A minibinder against an Enterococcaceae Cys-tRNA(Pro)/Cys-tRNA(Cys) deacylase

The surface this binder covers on Cys-tRNA(Pro)/Cys-tRNA(Cys) deacylase, from Enterococcaceae, is made largely of loops, with short pieces of helix and strand. It mixes aromatic side chains and prolines with lysines and arginines. The 83-residue binder meets it with helices, strands and loops of its own.

Target: MSNAVEEFLIAKNVPFESFTFDVSDEENGRAEAEKLQLTVTTIYKTLVLKGNKTGTVIALVPLDGRLDYKKTAKASGNRKVGFPPMEYVLAATGYPHGANTPIGIFMQHPDYVQIFDTSILAHEEVIVSSGELGHSVKVQVNDLLTLIAPIQADILSA

Starting binder: DILEELEEAAKTNKPLSPKLNKALKKMLKSYTGEDFSEAEAYMKKDADGDKFFVLKFPDSSKEIDFWGDPDSIEELLKIVKSQ

The structures and every effect on binding are computed, not measured, and reflect how a structure prediction model judges the interface. Each step changes the current lead, meaning the best binder so far.

1. Ser30 to Tyr and Lys51 to Met together raise predicted affinity, and both are carried forward. Ser30 only grazes the target's His97, whereas the tyrosine lies against both His97 and Met86. Binder position 51 makes no steady contact either way, so the added ring is a plausible explanation, but the two changes are not tested separately.

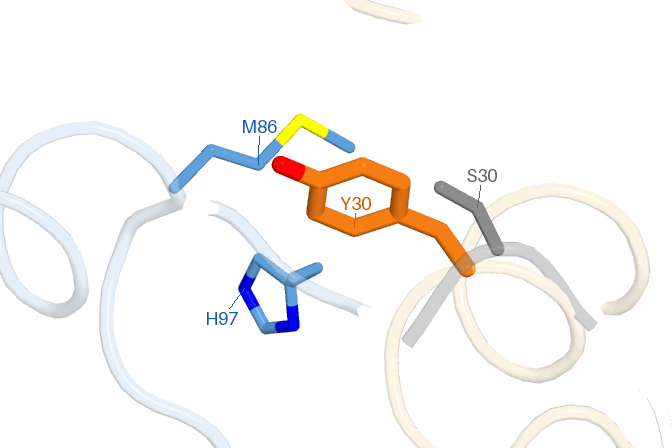
Ser30 to Tyr beside Met86 and His97, with the old side chain gray, the new one orange and the target residues blue. In every panel, a dashed line is a polar contact in that particular model; some don't hold up in repeat predictions, and the text doesn't count them.

2. Lys62 to Glu gives a predicted loss and is dropped. The lysine, in a binder loop, hydrogen-bonds to the backbone of the target's last residue, Ala158. Glutamate cannot donate that bond and hardly reaches the target. Its negative charge may also be unwelcome near the target's C-terminus.

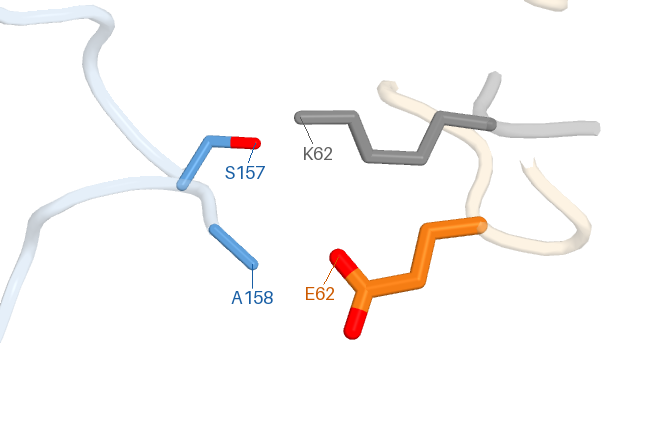
Lys62 to Glu, with target Ser157 and Ala158.

3. With Tyr31 to Gln, the modelled interaction gets weaker, so the tyrosine stays. Its ring rests on target Phe83 and His97, and it hydrogen-bonds to the backbone of Pro84 and Met86. Glutamine keeps only the Phe83 contact and the Pro84 bond, suggesting that a flexible amide fills this site less well than a ring.

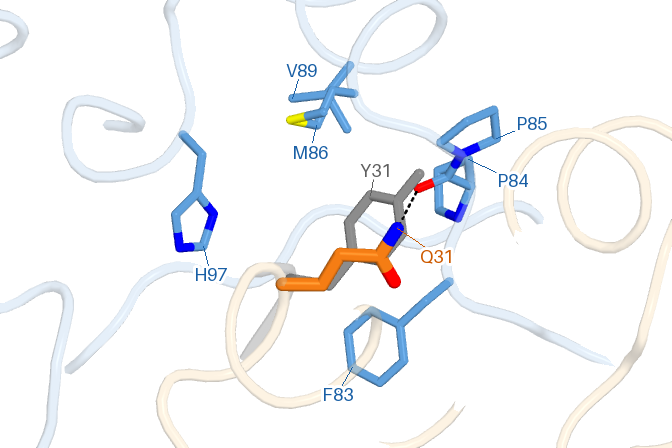
Tyr31 to Gln among target Phe83, Pro84, Met86 and His97.

4. Glu34 to Trp brings a large predicted loss and is discarded. The glutamate forms salt bridges with both Lys45 and Arg66 of the target. The tryptophan variant cannot be placed on the target reliably, so its contacts are unknown, but a bulky neutral ring is presumably a poor substitute for an acid between two positive charges.

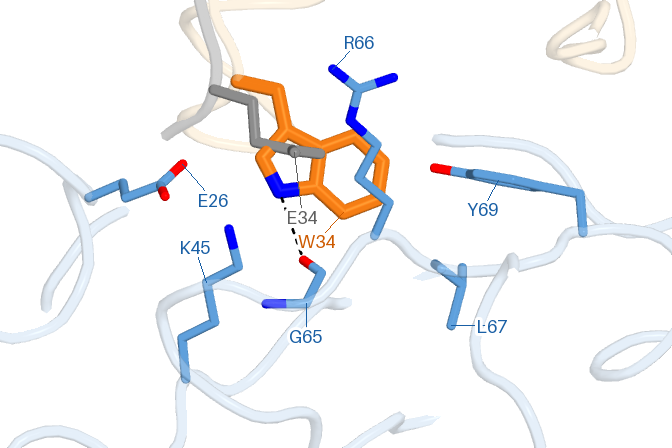
Glu34 to Trp, with target residues including Lys45, Arg66 and Tyr69.

5. Tyr30 to Leu with Phe57 to Tyr comes out far behind in the prediction, and neither is kept. Leucine only brushes target Met86 and His97, which the tyrosine covered. Binder Tyr57 adds a hydrogen bond to target Arg66, but the binder's Phe36 leaves that arginine and its Ser72 loses a bond to the target backbone. Either change, or both, could be responsible.

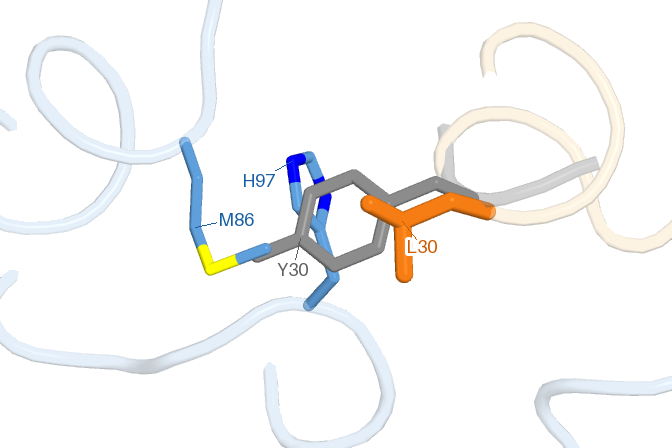
Tyr30 to Leu next to target Met86 and His97.

6. Asp69 to Glu is predicted to boost binding and joins the current lead. Both acids form a salt bridge with target Lys50, but glutamate, one methylene longer, also packs against it. Binder Asp71 gives up its own bridge to that lysine, so one well-fitted partner may serve better here than two shorter ones.

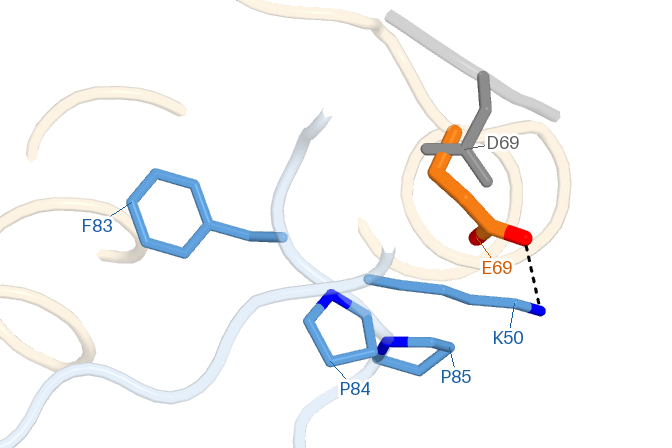
Asp69 to Glu, with target Lys50, Phe83, Pro84 and Pro85.

7. When Asp50 to Leu is combined with Phe66 to His, predicted affinity falls sharply, and the current lead stands. Asp50 pairs with target Lys80, while Phe66 sits against target Tyr69 and Phe83. The variant has no trustworthy bound arrangement. It removes a charge and makes a hydrophobic contact more polar, and those costs cannot be separated.

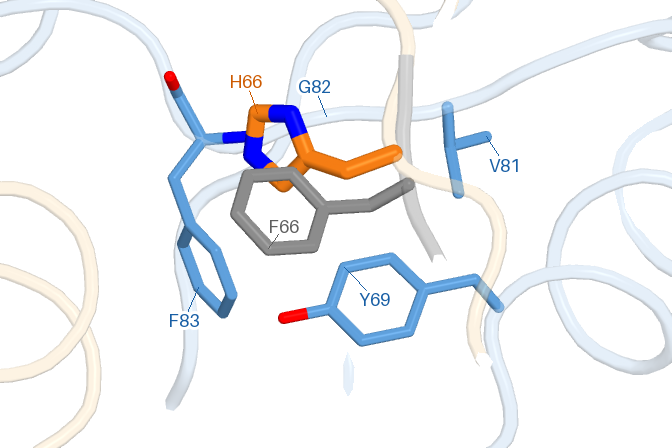
Phe66 to His near target Tyr69, Val81, Gly82 and Phe83.

8. Thr32 to Ser leaves predicted affinity about level and is not adopted. Serine preserves both the backbone hydrogen bond to target Lys45 and the contact with Phe83, so the threonine's methyl group appears dispensable.

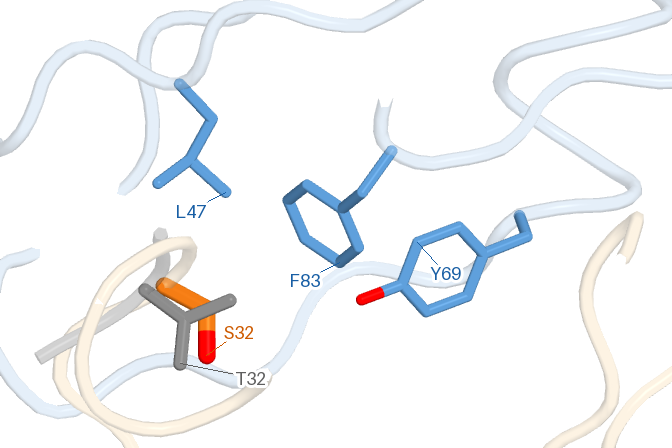
Thr32 to Ser beside target Leu47, Tyr69 and Phe83.

9. Ser72 to Leu makes no real difference to the prediction, and serine stays. Serine hydrogen-bonds to the backbone of target Phe83 and touches Pro84. Leucine instead leans on Phe83, so either the exchange is even or neither interaction matters much.

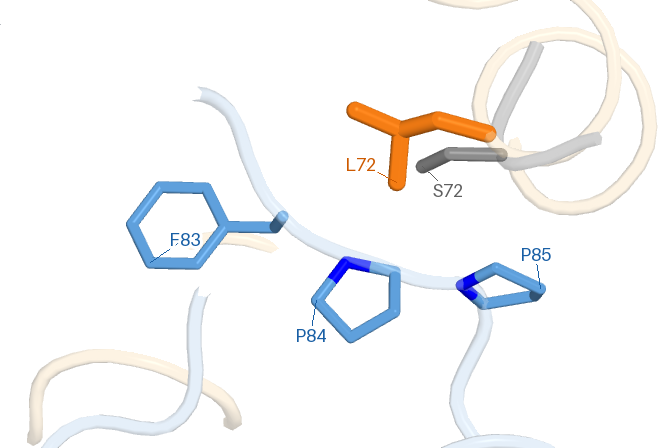
Ser72 to Leu, with target Phe83, Pro84 and Pro85.

10. Thr32 to Phe makes the modelled interaction much weaker and is rejected. The ring reaches target Leu47 and Tyr69 as well as Phe83, but the backbone bond to Lys45 disappears, as does the bond from binder Lys62 to target Ala158. Since serine is tolerated, the likely trouble is bulk, which the extra hydrophobic contact does not repay.

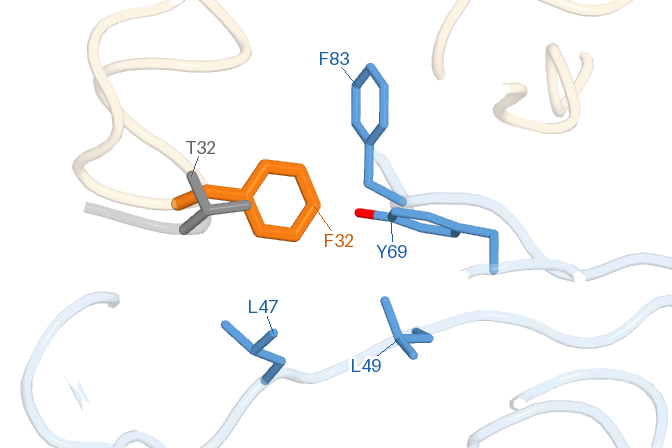
Thr32 to Phe among target Leu47, Leu49, Tyr69 and Phe83.

11. After Lys62 to Leu, predicted binding is essentially unchanged, and the current lead keeps its lysine. Leucine loses the bond to target Ala158 and merely skims that residue, Ser157 and Arg66. The bond therefore seems expendable, which points toward glutamate's charge as the problem in step 2.

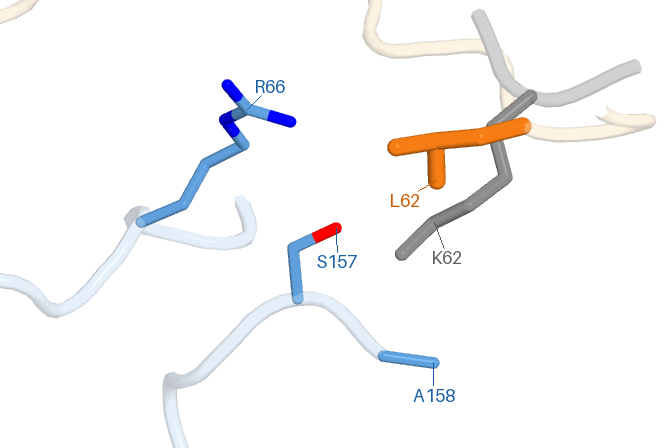
Lys62 to Leu near target Arg66, Ser157 and Ala158.

12. Ser72 to Ala roughly ties with the current lead in the prediction and is set aside. Alanine gives up the bond to the backbone of target Phe83 and makes only glancing contact from Phe83 to Pro85. With little to compensate this time, the serine's hydrogen bond appears to contribute little.

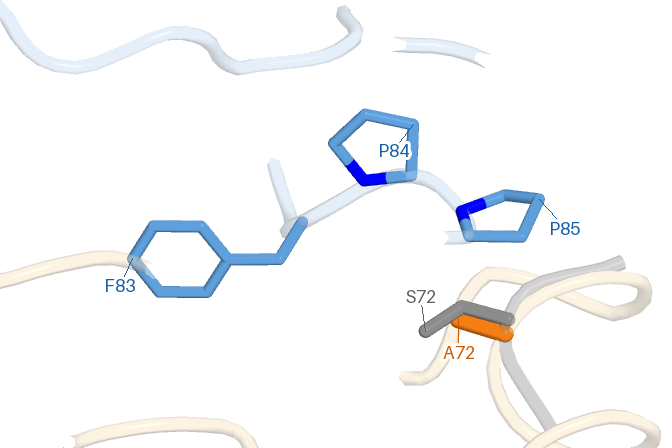
Ser72 to Ala alongside target Phe83, Pro84 and Pro85.

13. Phe66 to Asp is predicted to diminish binding greatly and goes no further. The packing against target Tyr69 and Phe83 vanishes, and aspartate finds no stable partner. The binder shifts: its Phe52 comes off target Lys80, and its Trp67 stops packing against target Asn52 and Val81. Phe66 probably helps seat these binder strands on a hydrophobic patch that ill suits a charge.

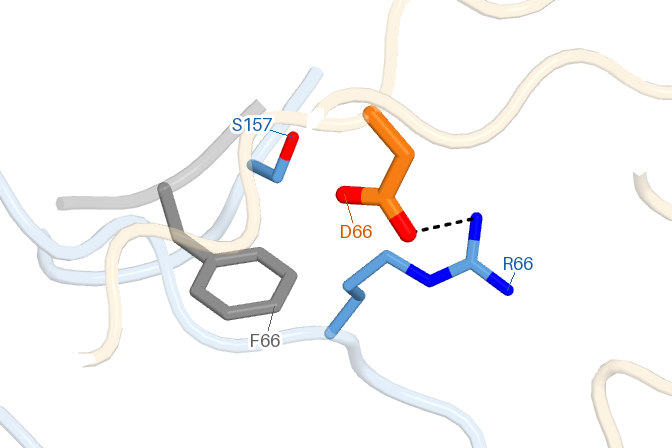
Phe66 to Asp, with the old binder laid onto the new pose and target Arg66 and Ser157 drawn.

14. Tyr31 to Phe yields a predicted gain and becomes part of the current lead. The hydrogen bonds to the target backbone go, along with the contact to target His97, but the ring keeps Phe83 and Met86 and now packs against Pro84 and Val89. Binder Met27 also settles onto target Phe83. Taken with the glutamine result, this suggests that the site prefers a nonpolar ring to hydrogen bonding.

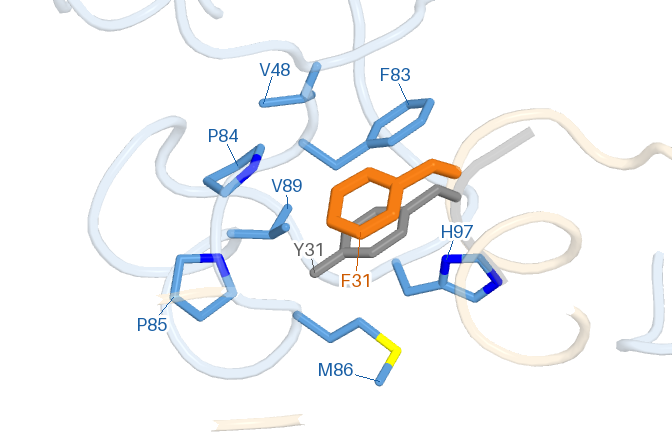
Tyr31 to Phe among target Phe83, Pro84, Met86, Val89 and His97.

15. Asp48 to Glu with Asp65 to Ser leaves the modelled interaction about as strong as before, and neither is retained. Position 48 trades a salt bridge with target Arg79 for simple packing, while position 65 stays at the fringe of target Tyr69. Both look tolerant, although opposing effects could be cancelling.

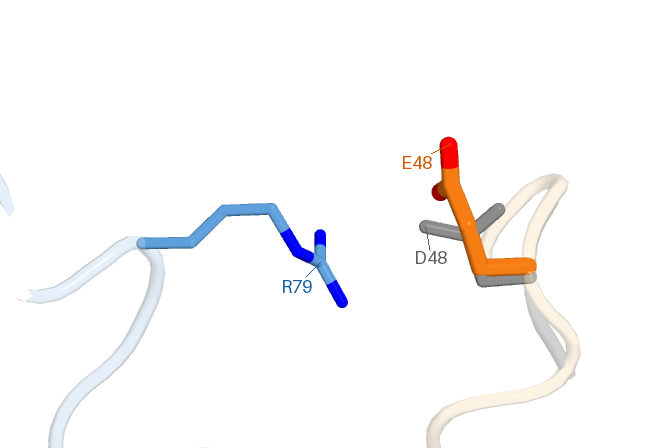
Asp48 to Glu beside target Arg79.

16. With Lys62 to Met, predicted affinity falls steeply, so lysine remains. In the current lead it hydrogen-bonds to target Ser157, whereas methionine lies on Arg66. Farther away, binder Trp67 loses its backbone pairing with target Val81, and binder Met27 and Phe52 lose packing contacts. That wider loosening may be the cost. The local contacts do not explain why methionine fares so much worse than leucine did in an earlier lead.

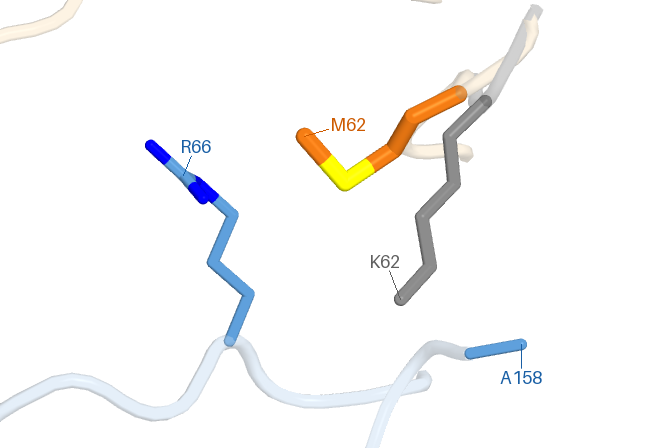
Lys62 to Met, with the old binder laid onto the new pose and target Arg66 and Ala158 drawn.

17. Glu69 to Asp produces a large predicted loss, and glutamate is kept. The shorter acid still bridges to target Lys50, and binder Asp71 rejoins it, but position 69 no longer packs against the lysine. Binder Met27, Trp67 and Glu75 also lose contact with target Phe83, Gly51 and Pro85, respectively. As in step 6, reach seems to matter even when charge is unchanged.

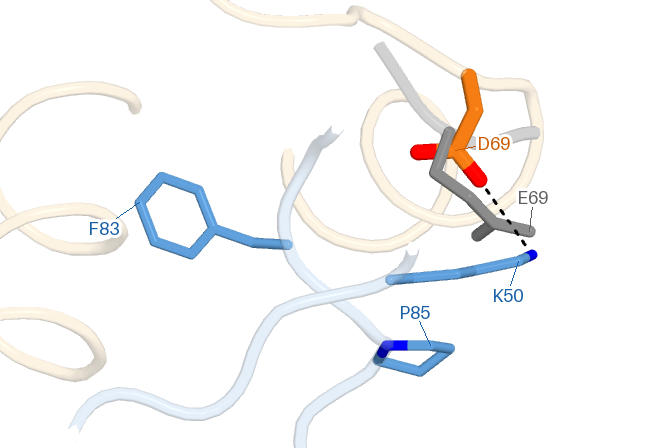
Glu69 to Asp, with target Lys50, Phe83 and Pro85.

The best design overall is the one from step 14, carrying Ser30 to Tyr, Tyr31 to Phe, Lys51 to Met and Asp69 to Glu. It comes out far ahead of the start in the prediction, with a confidently modelled interface.

Final binder: DILEELEEAAKTNKPLSPKLNKALKKMLKYFTGEDFSEAEAYMKKDADGDMFFVLKFPDSSKEIDFWGEPDSIEELLKIVKSQ

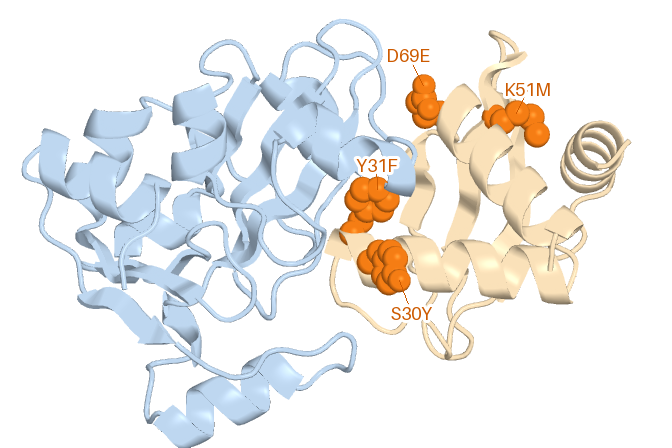
The whole final complex, with the target pale blue, the binder pale orange and the side chains that differ from the start as orange spheres.

Against this target, the predictions favor a hydrophobic center around its Phe83, with acids meeting the surrounding positive charges. On the binder, that means phenylalanine at 31 and 66, supported by Met27 and Leu28, and a small residue, threonine or serine, at 32. Tyrosine at 30, over target Met86 and His97, looks useful but is never tested alone. Glutamate is favored at 34, for target Lys45 and Arg66, and at 69, for target Lys50. The best model also pairs binder Asp50 with target Arg79 and Lys80, and the backbone of binder Trp67 with target Val81, though no step isolates either.

Binder position 72 is permissive, and 48 and 65 appear so. Position 62 accepts lysine or leucine but fares poorly with glutamate or methionine. The predictions also argue against a flexible polar side chain at 31, a bulky ring at 32 or 34, an acid at 66 and a shorter acid at 69.